# Side-chain swaps in a minibinder against a bacterial STAS domain-containing protein

Target, a bacterial STAS domain-containing protein: MTLRIDISDESERVVFTLTGRIQAEQVSELQVLLKSELPDHSLVLDLKEVKLVDRDAVRFLAEIEAQGVRLRNCSAFVREWICREQHGTQLSQK

Starting minibinder, 85 residues: GMTVTFDKDRLTLEAILEAKGGNRMNFKYTAVKRPDNSLFIELETEREYAEEEGEDEEEDEERLRRLKRRTIRLFAPLIRILRNQ

The site combined the target's N-terminal strand with a neighboring helix bearing Glu25, Glu29, Val32, Leu33, Ser36 and Glu37. The binder's fourth strand paired with the target strand through backbone hydrogen bonds, while the binder's first helix lay against the target helix.

All structures, and all calls on whether binding rose, fell or held, came from computation rather than measurement. Each mutant was built on and compared with the reference, meaning the best design up to that point.

## I41V

Binder Ile41, in the pairing strand, made a backbone hydrogen bond to target Ile5 and rested against target Ile7. Predicted binding was improved with valine, and this mutant became the reference. Val41 kept the backbone bond but lost the Ile7 contact, so the contacts alone did not explain the gain. A shorter β-branched side chain may have fitted more easily.

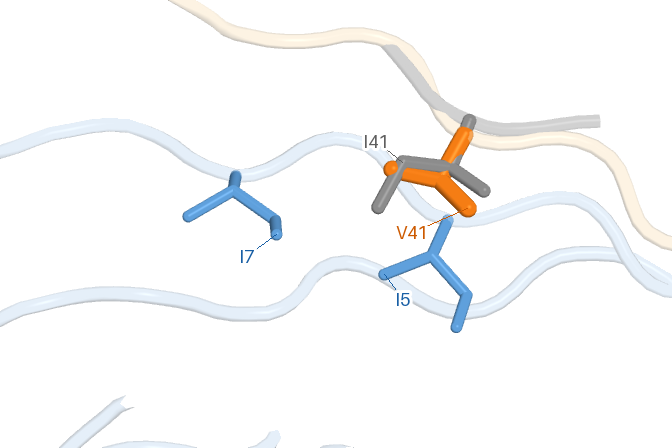
I41V beside target Ile5 and Ile7, with the old side chain in gray, the new one in orange and target residues in blue. Each close-up shows one of several predicted models, with close polar atoms joined by dashes; a bond that most other predictions lack is treated as absent in the text.

## R80M

On the binder helix, Arg80 hydrogen-bonded to the backbone of target Ser36. Methionine left predicted binding unchanged, and the reference stood. Met80 lay against target Ser36 and Glu37, perhaps making up in packing for the lost hydrogen bond.

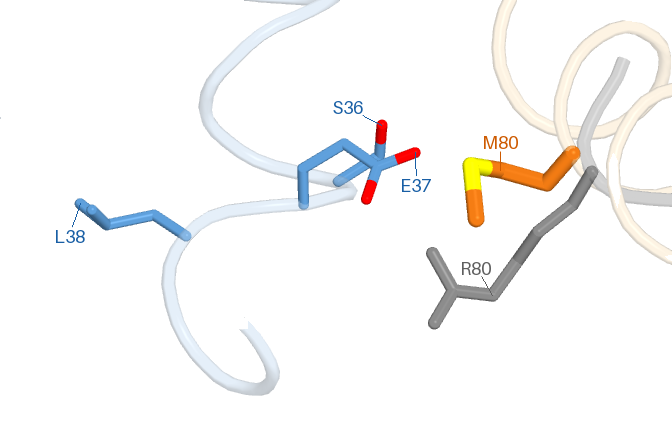
R80M with target Ser36, Glu37 and Leu38.

## R83D

Near the end of the binder helix, Arg83 touched target Ile7 and Val14 and formed a salt bridge with target Asp9. The aspartate mutant ranked far worse. It could not be placed reliably on the target, plausibly because a short, negative side chain was repelled by target Asp9 and Glu37.

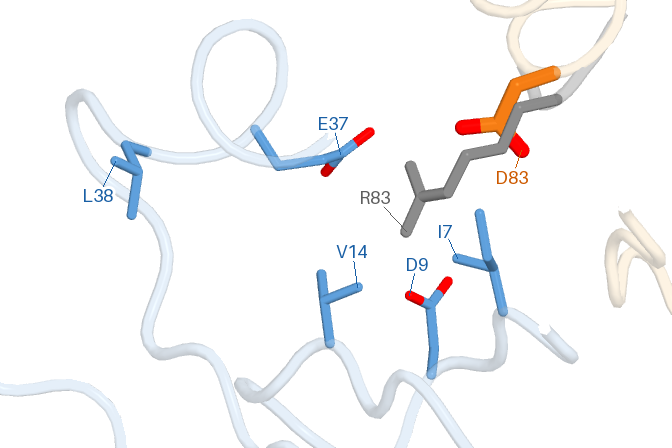
R83D with target Ile7, Asp9, Val14 and Glu37.

## T45H

Binder Thr45 paired its backbone with target Met1 and contacted target Glu25. With histidine, the design ranked about the same, so threonine stayed. His45 added packing against Met1 and a hydrogen bond to Glu25. Other contacts appeared too, but binder Glu42 and Glu44 lost touch with target Thr2, and the changes may have canceled out.

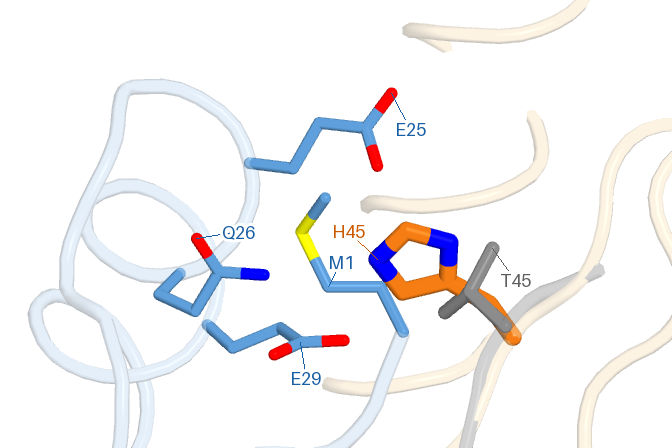
T45H with target Met1, Glu25, Gln26 and Glu29.

## E42Y

Glu42, in the binder's pairing strand, lay against target Thr2 and Arg4 and formed a salt bridge with the latter. Tyrosine was predicted to diminish binding sharply. The ring kept both packing contacts, but the bridge vanished and binder Arg34 now sat close to target Arg4. The glutamate had probably been offsetting these two positive charges.

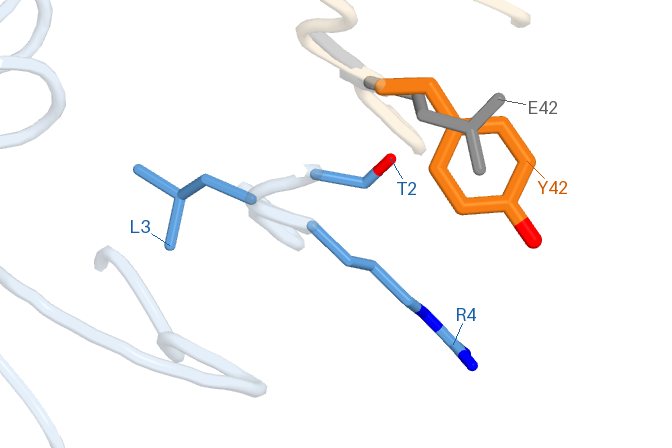
E42Y with target Thr2, Leu3 and Arg4.

## K68H

From the binder helix, Lys68 formed salt bridges with target Glu25 and Glu29. The swap to histidine was predicted to boost binding, and it joined I41V in the reference.

His68 touched both glutamates and hydrogen-bonded to Glu29. Binder Tyr29 also gained packing and a hydrogen bond with target Glu29, and binder Val41 settled against target Ile5, although binder Glu44 lost its contact with target Thr2. The compact ring may have allowed a closer fit that outweighed the salt bridges, which are often worth little when exposed to water.

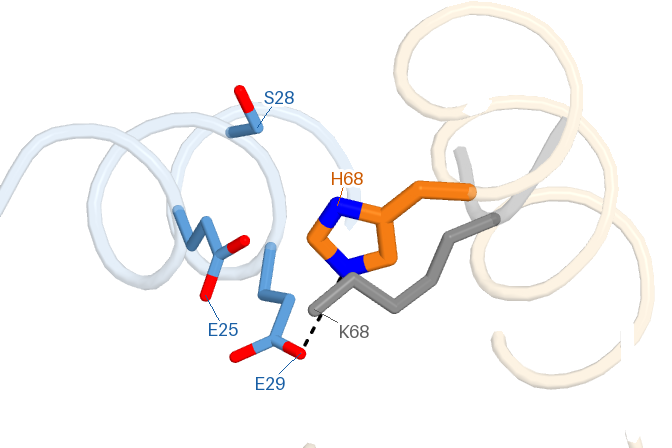
K68H with target Glu25, Ser28 and Glu29.

## Q85R

Gln85, the binder's last residue, had no lasting contact with the target. Predicted binding was unchanged by arginine, which was not kept. Arg85 found no steady partner either, so its charge was presumably too remote to matter.

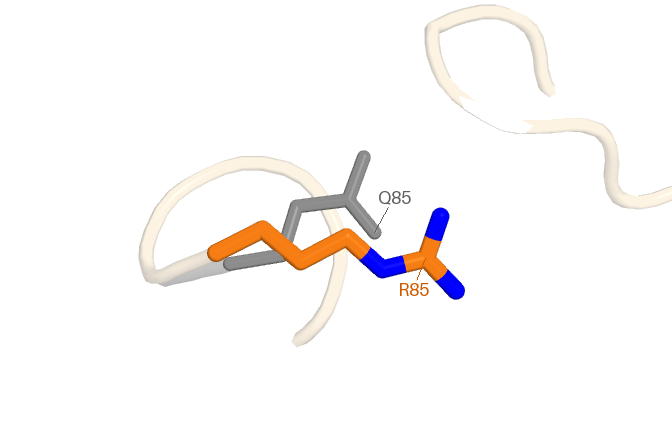
Q85R, with no target residue near enough to be drawn.

## L43W

Binder Leu43, midway along the pairing strand, made a backbone hydrogen bond to target Leu3 and leaned on target Glu29. Tryptophan greatly reduced predicted binding. It kept those contacts and added packing with Leu3, but binder Tyr29 lost its hydrogen bond to target Glu29, and binder Ile72 and Arg73 parted from target Leu33 and Val32, respectively. The bulky indole probably wedged the helices apart.

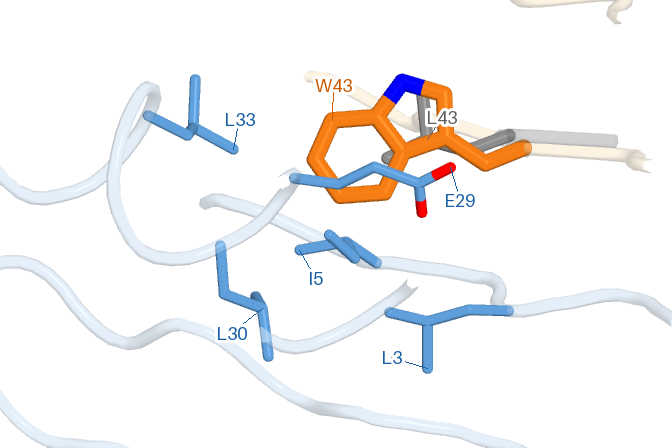
L43W with target Leu3, Ile5, Glu29, Leu30 and Leu33.

## R83N

In this reference, binder Arg83 bridged to both Asp9 and Glu37 of the target while lying across its Ile7 and Val14. Predicted binding fell steeply with asparagine. Asn83 held no steady contact, and packing by binder Ser38, Val41 and Glu42 along the target strand was lost. Since a neutral residue also fared badly, repulsion was probably only part of aspartate's problem, with reach and positive charge mattering too.

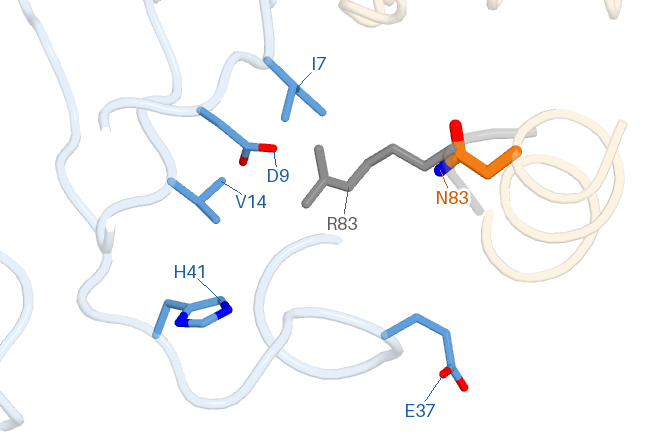
R83N with target Ile7, Asp9, Val14 and Glu37.

## I72S

Ile72 of the binder helix nestled against target Glu29, Val32 and Leu33. The serine mutant ranked far below the reference. Ser72 only grazed Glu29 and Val32. Binder Ala76 and Ile79 picked up contacts with target Val32 and Leu33, but these apparently could not replace a sizable hydrophobic side chain between the helices.

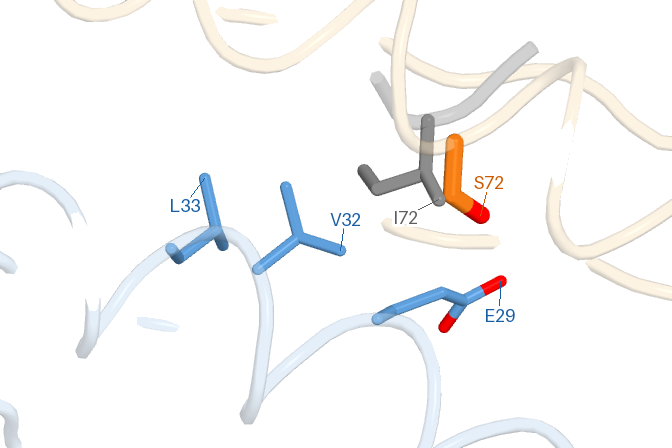
I72S with target Glu29, Val32 and Leu33.

## L43G

This swap removed the side chain of binder Leu43, which touched target Glu29 while its backbone paired with target Leu3. Predicted binding was severely reduced, and no dependable bound arrangement emerged. Glycine likely left a cavity and loosened the strand. Taken with the tryptophan result, this suggested a space suited to a medium-sized side chain.

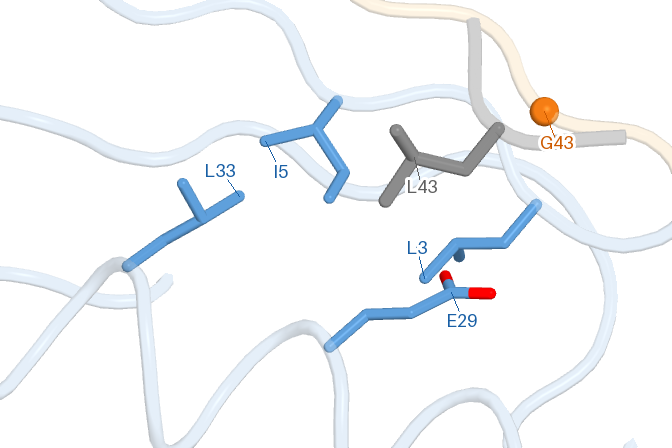
L43G with target Leu3, Ile5, Glu29 and Leu33.

## A76Y

Ala76, on the binder helix, made only glancing contact with target Val32 and Leu33. The tyrosine mutant ranked worse. Tyr76 reached target Val32 and Ser36, and some contacts formed elsewhere, but binder Val41, Ile72 and Arg73 lost their hold on target Ile5, Leu33 and Val32, respectively. The ring seemed to make room for itself at its neighbors' expense.

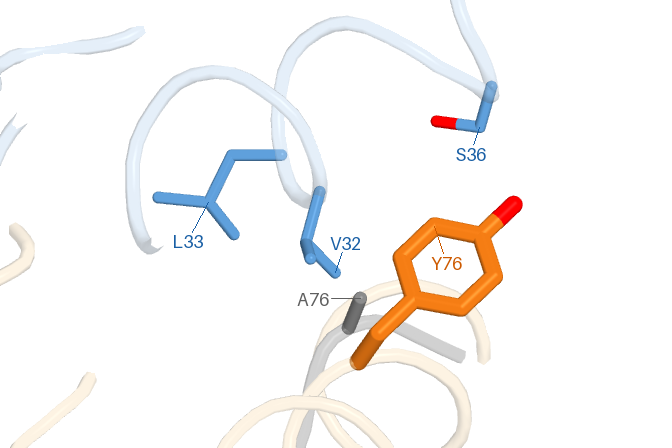
A76Y with target Val32, Leu33 and Ser36.

## R83K

Lysine replaced binder Arg83, the partner of target Ile7, Asp9, Val14 and Glu37. Predicted binding was about the same, and arginine was retained. Lys83 kept only the Glu37 salt bridge, and binder Val41 lost its packing against target Ile5. Set beside aspartate and asparagine, this implied that a long, positive side chain was the main requirement.

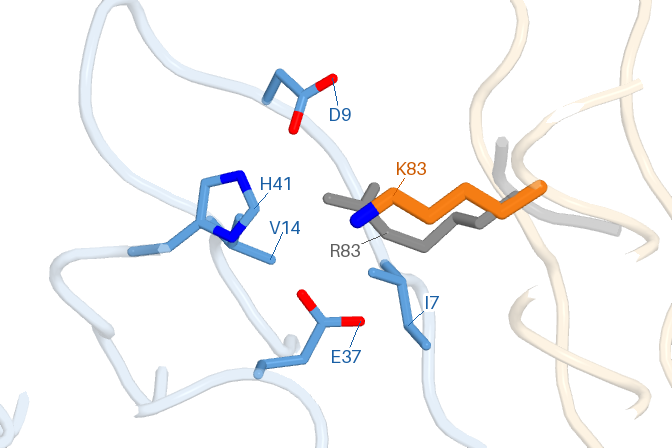
R83K with target Ile7, Asp9, Val14 and Glu37.

## A76I

Binder Ala76, just brushing target Val32 and Leu33, was swapped for isoleucine. Predicted binding was reduced. Ile76 contacted Leu33 and binder Arg47 gained packing with target Glu25, but the contacts that tyrosine had displaced disappeared again. Both results suggested that alanine's small size let the helices sit close.

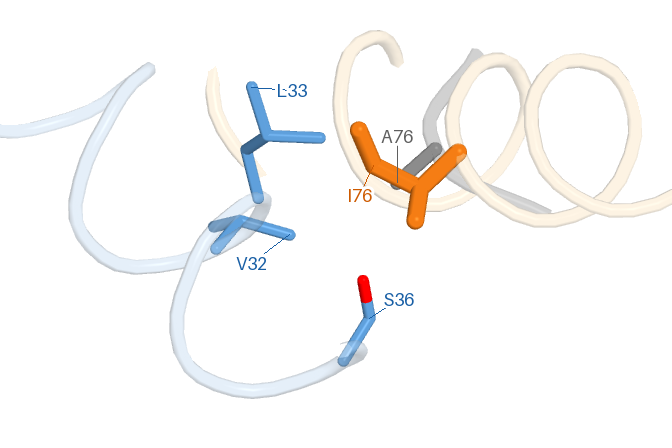
A76I with target Val32, Leu33 and Ser36.

## R34K

From the binder's third strand, Arg34 formed a salt bridge with target Asp6. The lysine mutant ranked level with the reference and was not carried forward. Lys34 made the same bridge, so either positive group appeared to serve.

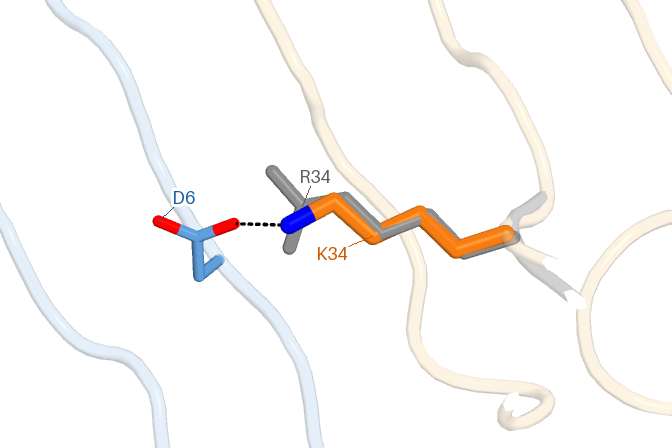
R34K with target Asp6.

## V41T

Binder Val41 met target Ile5 through both a backbone hydrogen bond and side-chain packing. Threonine was predicted to diminish binding drastically, and the mutant had no trustworthy placement on the target. Threonine has nearly valine's shape, with a hydroxyl in place of a methyl, so the likely cost was burying a polar group among hydrophobic residues.

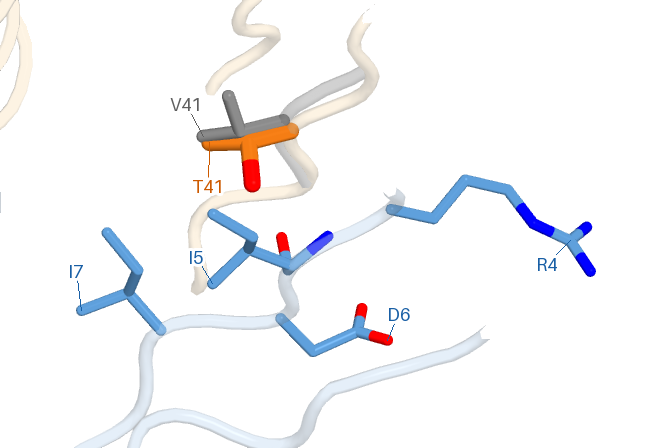
V41T laid onto the reference's pose, with target Arg4, Ile5, Asp6 and Ile7.

## R47K

Arg47, toward the end of the binder's pairing strand, made a salt bridge with target Glu25. Predicted binding held steady with lysine, leaving the reference as it was. The bridge survived, which again pointed to charge mattering more than the group carrying it.

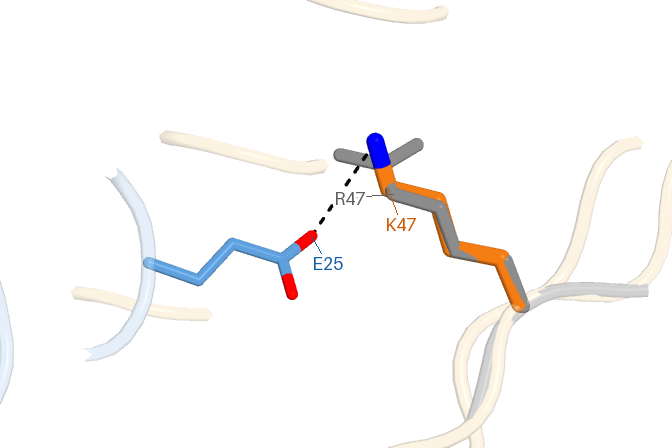
R47K with target Glu25.

## E44L

Binder Glu44, also in the pairing strand, only skimmed target Met1 and Thr2. Leucine made no appreciable difference to predicted binding and was not adopted. Its contact was just as faint, and binder Tyr29 lost its packing against target Glu29. This side chain probably contributed little to the interface.

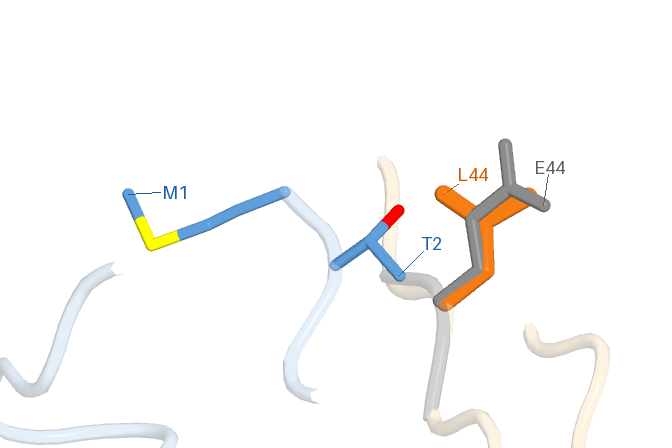
E44L with target Met1 and Thr2.

## T45L

Binder Thr45 was hydrogen-bonded through its backbone to target Met1. The leucine mutant ranked about even, so the reference kept threonine. Leu45 preserved the bond and added contact with target Glu25. As with histidine, the backbone seemed to be doing the work here.

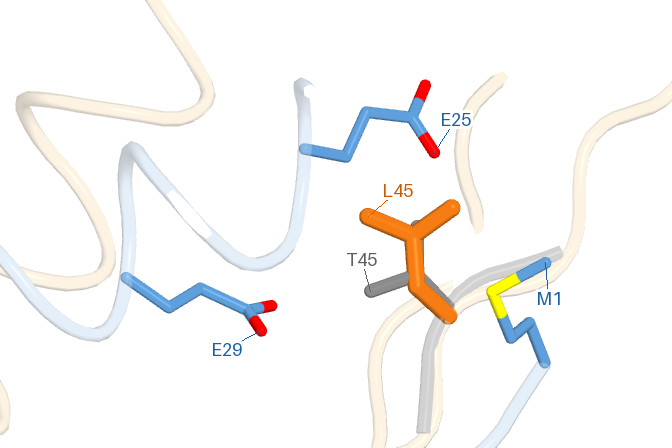
T45L with target Met1, Glu25 and Glu29.

## The final design and what this target wants

The best design carried I41V and K68H. It ranked far better than the start, and its interface was predicted with confidence.

Final sequence: GMTVTFDKDRLTLEAILEAKGGNRMNFKYTAVKRPDNSLFVELETEREYAEEEGEDEEEDEERLRRLHRRTIRLFAPLIRILRNQ

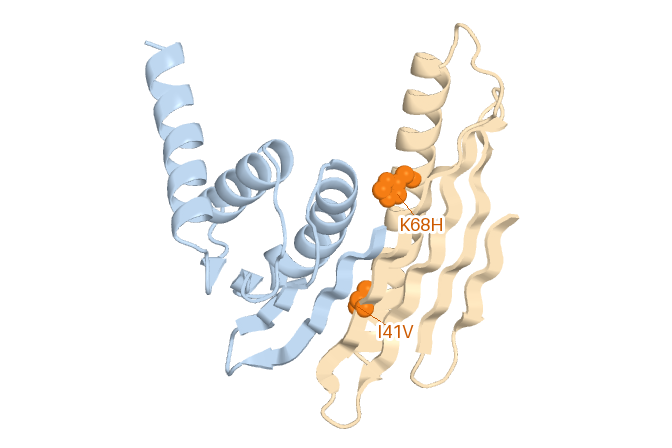
The final complex, with the target in pale blue, the binder in pale orange and the side chains changed by I41V and K68H as orange spheres.

The predictions favored a binder strand whose residues 39, 41, 43 and 45 paired with the backbone of target Ile7, Ile5, Leu3 and Met1. Hydrophobic side chains of modest size did best along it: valine at 41 and leucine at 43. On the binder helix, the preferred set was histidine at 68 facing target Glu25 and Glu29, isoleucine at 72 against target Val32 and Leu33, and a small alanine at 76.

For charge, the predictions favored arginine or lysine at binder position 83, within reach of target Glu37, and glutamate at 42 beside target Arg4, although that pair showed only packing in the final model. Binder positions 34 and 47 accepted either positive residue, and 44, 45, 80 and 85 tolerated the swaps tried.

The changes to avoid in the binder, judging by predicted binding, were polar residues at 41 or 72, glycine or a bulky ring at 43, larger side chains at 76, tyrosine in place of the acid at 42, and short neutral or acidic residues at 83.